A helical minibinder for a bacterial KilA-N DNA-binding domain-containing protein

Target sequence: MKKTAVIPIERIEKSILVIRSKKVMIDADLAVLYGVTTKRLNEQVKRNKGRFPEDFMFKLTKREKQEVVAKCDHLSRLKFSPVLPNAFTEHGAVMLASVLNSKRAIETSLLVVRAFVRLREILSTHKELASKLKELELRIETHDEQIMAIFEAINQLLTPPEKPIKKIGFIVGE

Starting binder sequence: SSAEELIRLFKALTPSEQQYVIGEILEILEKHKGRKVKKLAKKDKEKAKRYKEKMDEIMDNIQNSEDYLDAFIYKVLD

Modelled complex:
């Protein structure tokens, strides 16, 4: 029986989502990782509200929940729940493990932190990518007056929303 | 081109790494949006509201469509 095997860090990374421009994990995924029910997890959060400021945890809106459910096949069951999920930042996920205070939650939280760290280190290990993102940032700031015209041009190219432009752009000569 | 290079580097990443990089792009746009909305709101609150709504739509499209992200990269870098 190998049911206690180490969770691959890549599996944890797949649970890291972007919501409100922040890297977060939702309560259902953390509950699985920490070996508790989502109900128990959120009961402990409620008992410890002072440890979860807004930069550690926030509740999804109904629209945000719908978007997450639509994009994440493993979260499709949340569609049928009336409860809005809580999302946890890296610090929130660590605090949650402390609040749950079980050996599994504490040990697994180390793997959660390592997953966030590994993702953050992408730019230090991919210097060409980091350089291109810096160039992108500078161009956005330089085109300040023209940014909306750029987005309007993109919208015209992608109407209707299909895959028209990656190859068409250079094959069609524009 | 610079756009083609960024797209190539991005597509060589794992899905989780791609999600992280999208988050970085959205942070850049969030900062730009915040400055512009604040500046516009001093003169015309209606214009600031429309700008914010349009930027939020664009950021949603970047997050939810590979084709939109690619077009965004091309138009900004090229």
């Amino acid at each position: 029986m190998k049911k206690t095997a180490v969770i691959p860090i890549e599996r944890i990374e797949k649970s890291i989502l972007v919501i409100r421009s922040k890297k977060v994990m939702i309560d259902a995924d953390l509950a699985v990782l920490y070996g508790v029910t989502t109900k128990r997890l959120n009961e402990q959060v409620k008992r410890n509200k002072g440890r979860f400021p807004e930069d550690f945890m926030f509740k999804l809106t109904k629209r945000e929940k719908q978007e997450v459910v639509a994009k994440c096949d493993h979260l499709s069951r949340l569609k049928f729940s009336p409860v809005l999920p809580n999302a946890f930042t890296e610090h929130g996920a660590v605090m949650l493990a402390s609040v749950l205070n079980s050996k599994r939650a504490i040990e697994t939280s180390l793997l959660v932190v390592r997953a966030f760290v590994r993702l953050r280190e992408i730019l230090s290990t991919h210097k060409e990518l980091a350089s291109k993102l810096k160039e992108l940032e500078l161009r956005i700031e330089t085109h300040d007056e023209q940014i909306m015209a750029i987005f309007e041009a993109i919208n015209q190219l992608l109407t209707p929303p299909e895959k028209p432009i990656k190859k068409i752009g250079f094959i069609v000569g524009e | 081109s610079s756009a083609e290079e960024l797209i190539r580097l991005f597509k060589a990443l794992t899905p989780s790494e791609q999600q992280y990089v999208i988050g970085e792009i959205l942070e850049i746009l969030e900062k730009h949006k915040g400055r512009k909305v604040k500046k516009l709101a001093k003169k015309d609150k209606e214009k600031a509201k429309r700008y914010k709504e349009k930027m939020d739509e664009i950021m949603d499209n970047i997050q939810n469509s590979e084709d939109y992200l690619d077009a965004f990269i091309y138009k900004v870098l090229d």

The site on this KilA-N protein lay mainly along a helical stretch, where L129, L133, L136, I140, M148, F151 and I154 formed a nonpolar track edged by charged residues such as R139 and D144. It extended over target L119, I122 and L123 to a strand and loop bearing V18, S21 and K23, and to a polar patch at target R63, E67 and K71. The binder had four helices and 78 residues, so all higher numbers belong to the target.

All structures and outcomes were computed, not measured, with each change judged by its predicted interface. Every step started from the best design so far, called the reference, and its changes were kept only if they improved on it.

1. L29M, E66Q and L77K together ranked far worse than the starting design. Binder L29 had rested against target I140, while L77 had lain on target E135 and L136 and hydrogen-bonded through its backbone to R139. Binder E66 had no lasting partner. The variant could not be placed reliably, so a charge beside L136 and a poorer fit at I140 were only possible explanations.

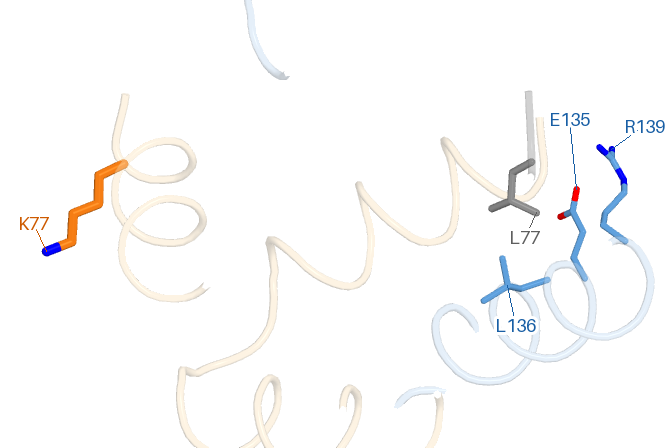
L77K laid onto the earlier pose near target E135, L136 and R139, with the old side chain gray, the new one orange and target residues blue. Throughout, dashed lines are the polar contacts of just the one model drawn; the text follows the consensus of the predictions, so the two can differ.

2. E27Q and Y68F left the ranking essentially unchanged, and neither was kept. Binder Q27 turned a glancing contact with target S21 into a hydrogen bond to its backbone. In helix 4, F68 lacked the hydroxyl that had bonded to target N155, but its ring still covered I154 and L158. Either both hydrogen bonds mattered little or their effects cancelled.

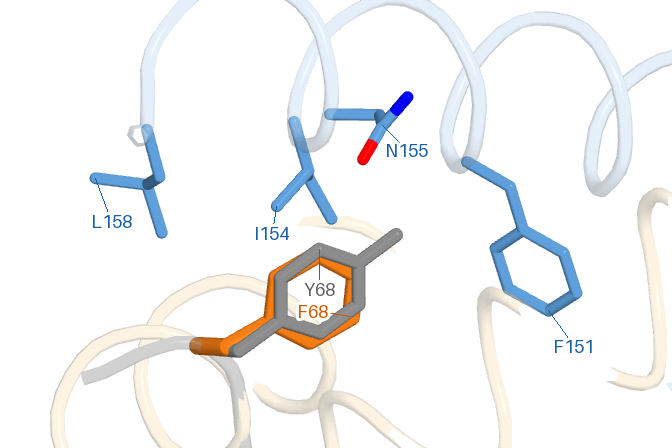
Y68F beside target F151, I154, N155 and L158.

3. D60R and D78N were predicted to improve binding, and the variant became the reference. Binder D60, in helix 3, had formed a salt bridge with target R63 while lying close to the like-charged E67. Arginine removed that repulsion and lay against target R63, although this brought two positive charges together. Binder residue 78 only grazed target R139 in either form. The contacts did not clearly explain the gain.

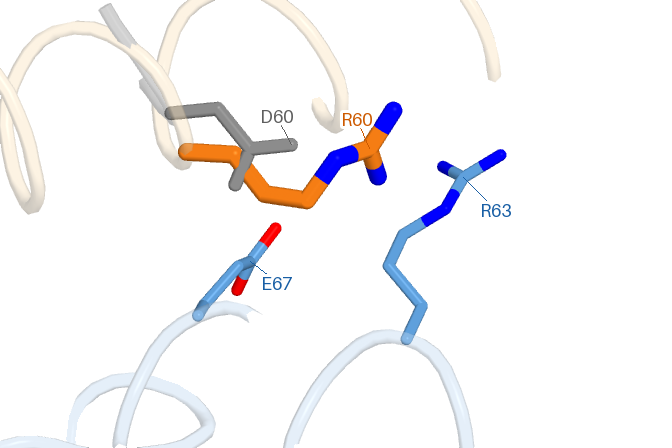
D60R with target R63 and E67.

4. With K36H, N64R and F72H, the modelled interaction became much weaker. Binder K36 had paired with target D144 and E145, N64 had touched target E67, and F72 had sat among target L136, I140, F151 and I154. No dependable arrangement emerged for the variant. Histidine, polar and mostly uncharged, would be a poor substitute in both the salt bridges and the nonpolar cluster, but the effects could not be separated.

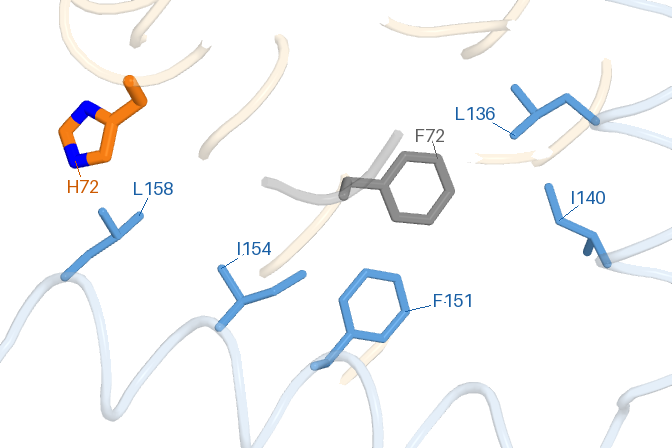
F72H superimposed on the earlier pose, with target L136, I140, F151 and I154.

5. L13M, H32N and F72E were expected to hurt severely. Binder L13, in a loop, had contacted target H126 and L129, and H32 had lain on target I140 and hydrogen-bonded to D144. The prediction again failed to settle on a binding mode. Burying a carboxylate in place of the F72 ring seemed the likeliest cause, consistent with step 4, although neither step changed that position alone.

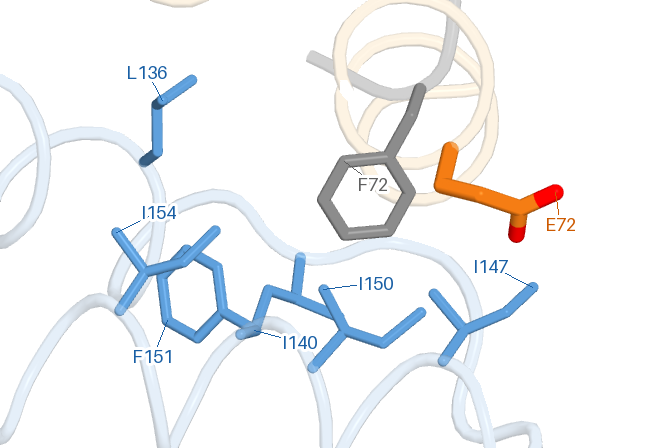
F72E among target L136, I140, I147, I150, F151 and I154.

6. Predicted affinity was lower after G23A, K54E and A71L. Binder A23 settled against target V18, and L71 reached beyond target I154 to L157 and L158. Binder E54 still touched target M148 but lost the salt bridge that lysine had made with E152. The charge reversal may have outweighed the added packing, or the larger side chains may have fitted less comfortably than their contacts suggested.

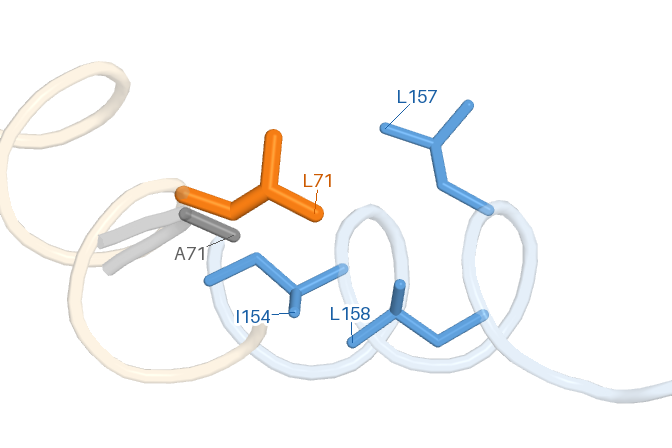
A71L next to target I154, L157 and L158.

7. L26F and E27R, neighbours in helix 2, ranked worse. Binder L26 had rested on target S21, whereas the bulkier phenylalanine only brushed S21 and V18. Binder residue 27 exchanged a salt bridge with target K23 for one with E137. Elsewhere, binder L29 lost target I140 and binder I62 lost F151, suggesting that the rearrangement came at the expense of nonpolar packing.

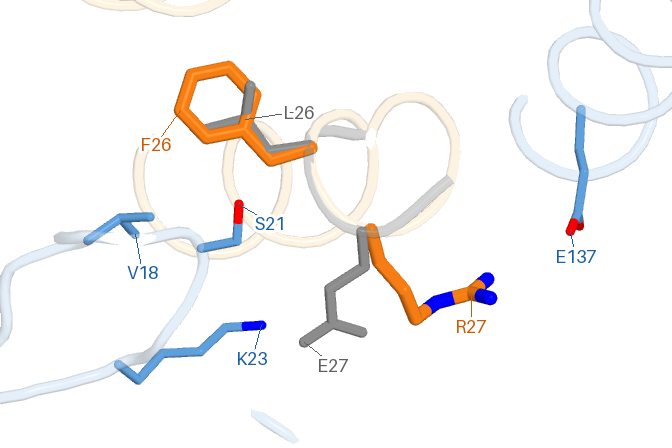
E27R and L26F with target V18, S21, K23 and E137.

8. E17N and Y20N were predicted to impair binding greatly. Binder residue 17 kept its contact with target I122. The ring of binder Y20 had spread across target K23, L119, R120, I122 and L123; asparagine hydrogen-bonded to K23 and the L119 backbone but no longer reached the others. The new polar bonds apparently could not replace a broad aromatic surface.

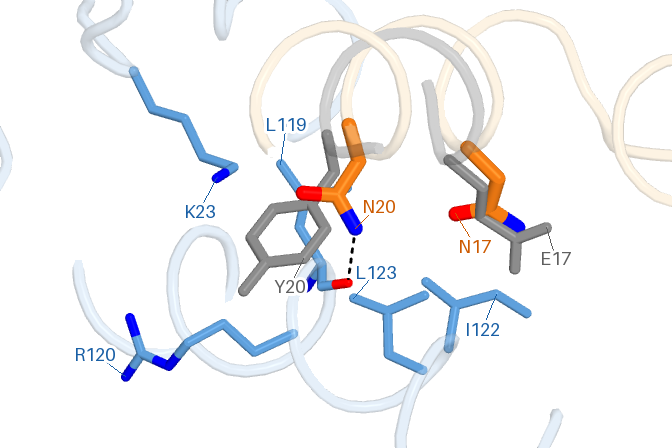
Y20N and E17N facing target K23, L119, R120, I122 and L123.

9. I58F, Q63E and Y68F strengthened the modelled interaction, and all were carried forward. Binder F58 retained target M148 and F151 and extended to E152 and N155. Binder E63 gave up a hydrogen bond to the target V18 backbone, which binder Q19 took over, and formed a salt bridge with target K71. Binder F68 kept its nonpolar partners without bonding to N155, and binder E30 gained a hydrogen bond to target S21. Since Y68F had been part of a neutral pair in step 2, the other changes were the likelier contributors.

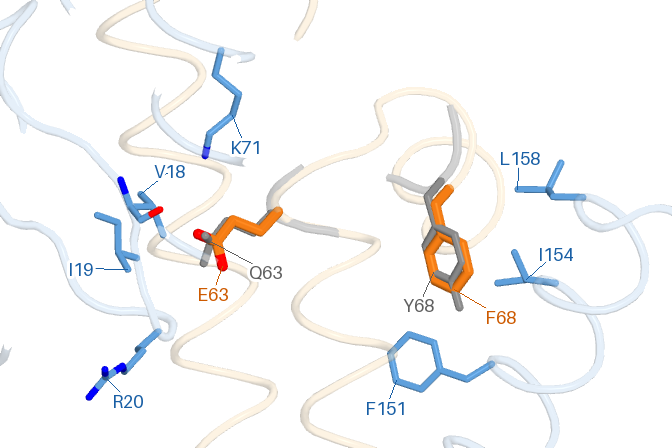
Y68F and Q63E with target V18, K71, F151, I154 and L158.

10. N64E and A71Y ranked far worse than this new reference. Binder N64 had hydrogen-bonded to both E67 and K71 of the target, as suits an amide that can donate and accept; glutamate held neither. Tyrosine at binder position 71 scarcely met target I154, against which alanine had fitted. Binder Q19, Y20 and E30 also lost contacts, so charge repulsion or excess bulk may have displaced the binder more widely.

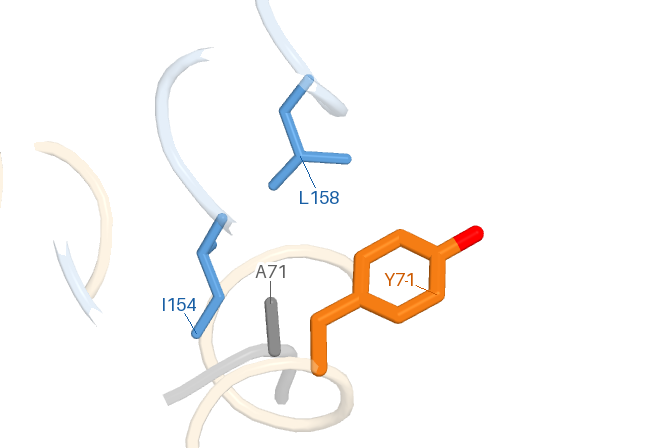
A71Y near target I154 and L158.

11. L6I and V76S lowered predicted affinity. In helix 1, I6 added target L129 and L133 to the existing K132 contact, though binder L13 lost L129. Binder V76 had leaned on target L136 and R139, with a backbone hydrogen bond to the latter, and serine merely skimmed them. The valine side chain may have held the end of helix 4 in position for that bond.

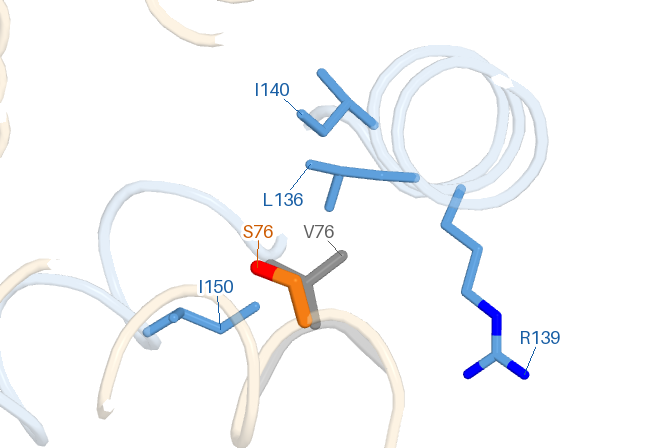
V76S beside target L136, R139, I140 and I150.

12. L29D and N61Y made the modelled interaction far weaker. Binder L29 had nestled against target I140 and F151, whereas binder N61 had hardly reached N155. The variant had no trustworthy placement from which to read new contacts. The cost of stripping water from an aspartate on the nonpolar track offered a plausible reason, though the added tyrosine could also have interfered.

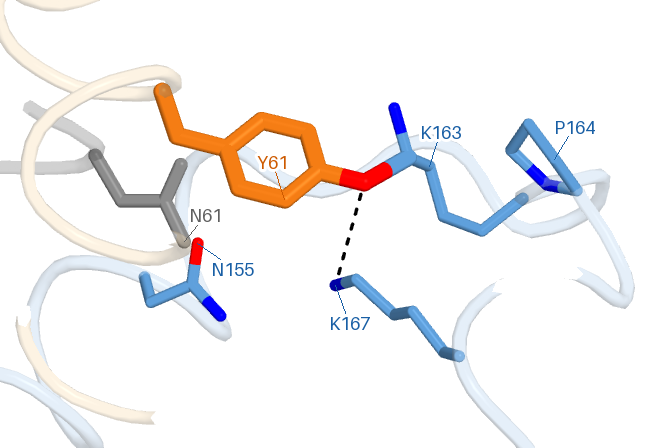
N61Y with target N155, K163, P164 and K167.

13. M55Q, A71L and K75R were expected to hurt. Binder M55 had spanned target I147, M148 and F151, of which the more polar glutamine kept only F151. Binder L71 added target L158, and R75 touched I150 and I154 just as lysine had. Binder Q19 and E63 lost their hold on target V18, and Y20 lost L123. Losing methionine was one likely cost; as in step 6, enlarging A71 was another possibility.

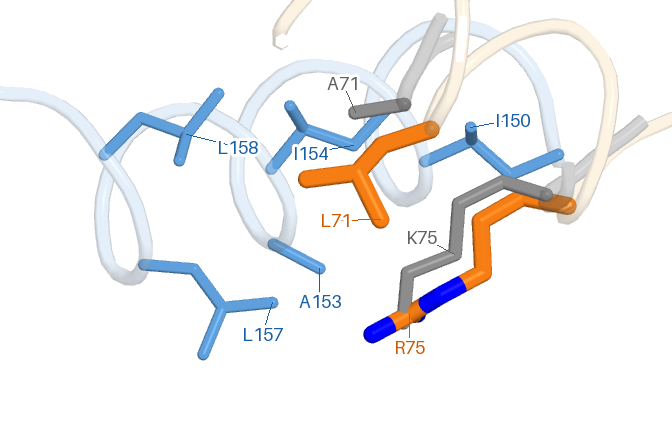
K75R and A71L along target I150, A153, I154, L157 and L158.

14. Predicted affinity was much lower with Q19H and I28V. Binder V28 preserved the contacts of isoleucine with target E137 and I140, but H19 failed to reproduce the glutamine hydrogen bond to the target V18 backbone. Binder Y20, E30 and N64 also lost contacts with target L123, S21 and E67, respectively. Q19 may have helped align the binder on the strand, although a cost from shortening I28 could not be excluded.

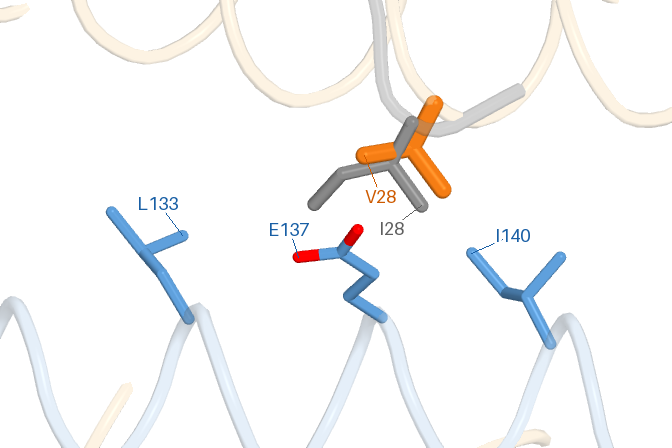
I28V opposite target L133, E137 and I140.

15. E17Q and H32Y ranked better and entered the reference. Binder Q17 shed a negative charge while staying on target I122. Binder Y32 kept the contacts of histidine with target I140, I147 and D144 and added a hydrogen bond to the D144 backbone, while binder R35 gained a salt bridge with target E141. A ring tipped with a hydroxyl plausibly suited this border between nonpolar and acidic surfaces, but its share of the gain was not isolated.

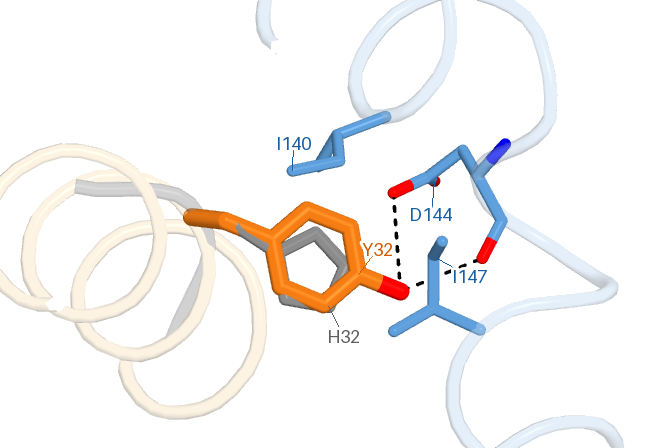
H32Y with target I140, D144 and I147.

16. F58Q and L77N left predicted affinity about level and were not retained. Binder Q58 lost target M148 and E152 but kept F151 and hydrogen-bonded to N155. Binder N77 gave up the packing of leucine around target E135 and L136 while preserving the backbone bond to R139. Neither position appeared to demand a large nonpolar residue, which cautioned against crediting step 9 to F58 alone.

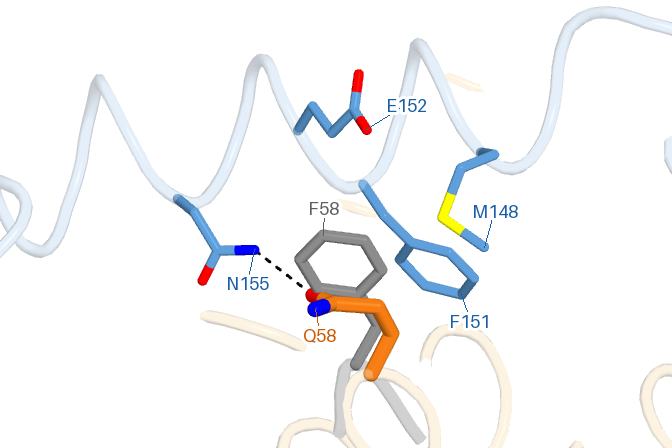
F58Q near target M148, F151, E152 and N155.

17. L6F, M59S and R60Q were predicted to impair binding sharply. Binder F6 added target L129 and L133, Q60 replaced a like-charge encounter with a hydrogen bond to target R63, and S59 lost only a faint contact with target S21. These local effects did not account for the decline. Farther away, binder V21 lost target L133, and binder Q19 and E30 lost their bonds to target V18 and S21, hinting that the helices had shifted.

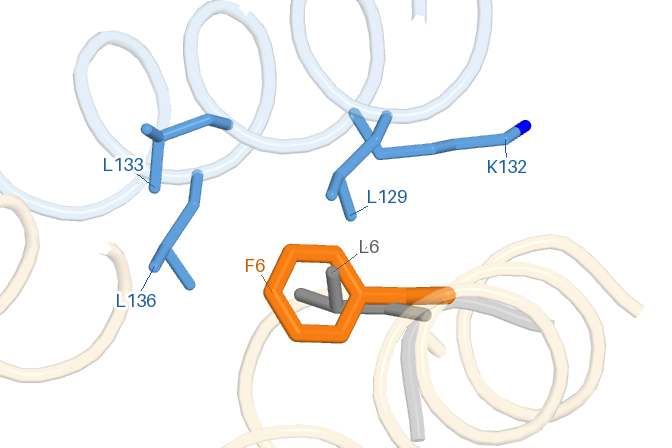
L6F beside target L129, K132, L133 and L136.

18. Y20D, F58V and L77K ranked far worse. Binder Y20 had covered the patch around target L119, I122 and L123, F58 had lain over M148 and F151, and L77 had adjoined L136 and R139. The new complex was too uncertain to interpret. Given step 8 and the tolerance seen in step 16, replacing Y20 with a small charged residue was the leading suspect, although L77K had also featured in the decline at step 1.

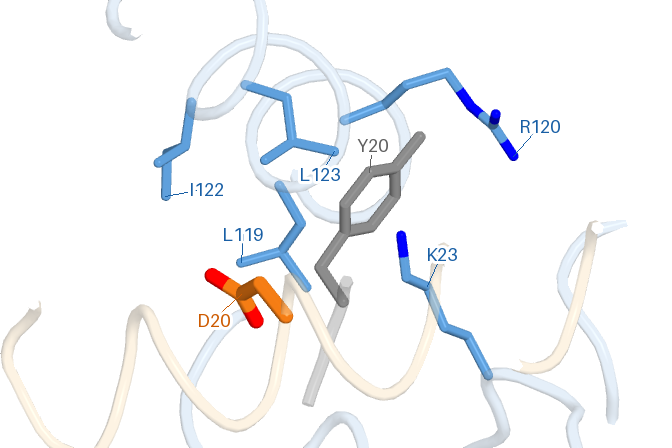
Y20D with target K23, L119, R120, I122 and L123.

The best design overall came from step 15. It carried E17Q, H32Y, I58F, D60R, Q63E, Y68F and D78N, and ranked far better than the start.

Final binder sequence: SSAEELIRLFKALTPSQQQYVIGEILEILEKYKGRKVKKLAKKDKEKAKRYKEKMDEFMRNIENSEDFLDAFIYKVLN

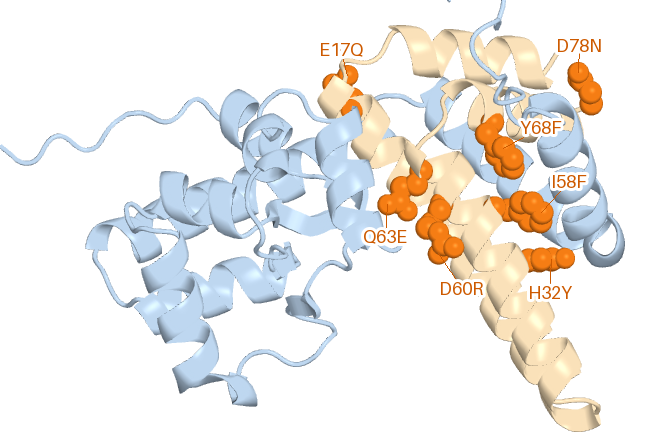
The final complex, with the target pale blue, the binder pale orange and side chains that differ from the start as orange spheres.

The predictions favored a binder that covered the target's nonpolar surfaces with well-fitted aromatic and aliphatic side chains: Y20 over target L119, I122 and L123, L29 and F72 against I140 and F151, M55 on M148 and F151, and V76 on L136. Every variant that put a polar or charged residue at one of these binder positions ranked lower, though always alongside other changes. Tyrosine appeared to suit binder position 32, and either phenylalanine or tyrosine served at 68, while 58 and 77 tolerated neutral amides.

Around that core, the predictions favored amides at binder positions 19 and 64, bonding to the target V18 backbone and to target E67 and K71, and lysines at 36 and 54 facing target E145 and E152. They disfavored variants with more bulk at binder positions 6, 26 or 71, reversed charges at 27 or 54, or lysine at 77. Extra local contacts were no assurance of a better ranking, especially when the binder lost its hold on target V18, S21 and L123.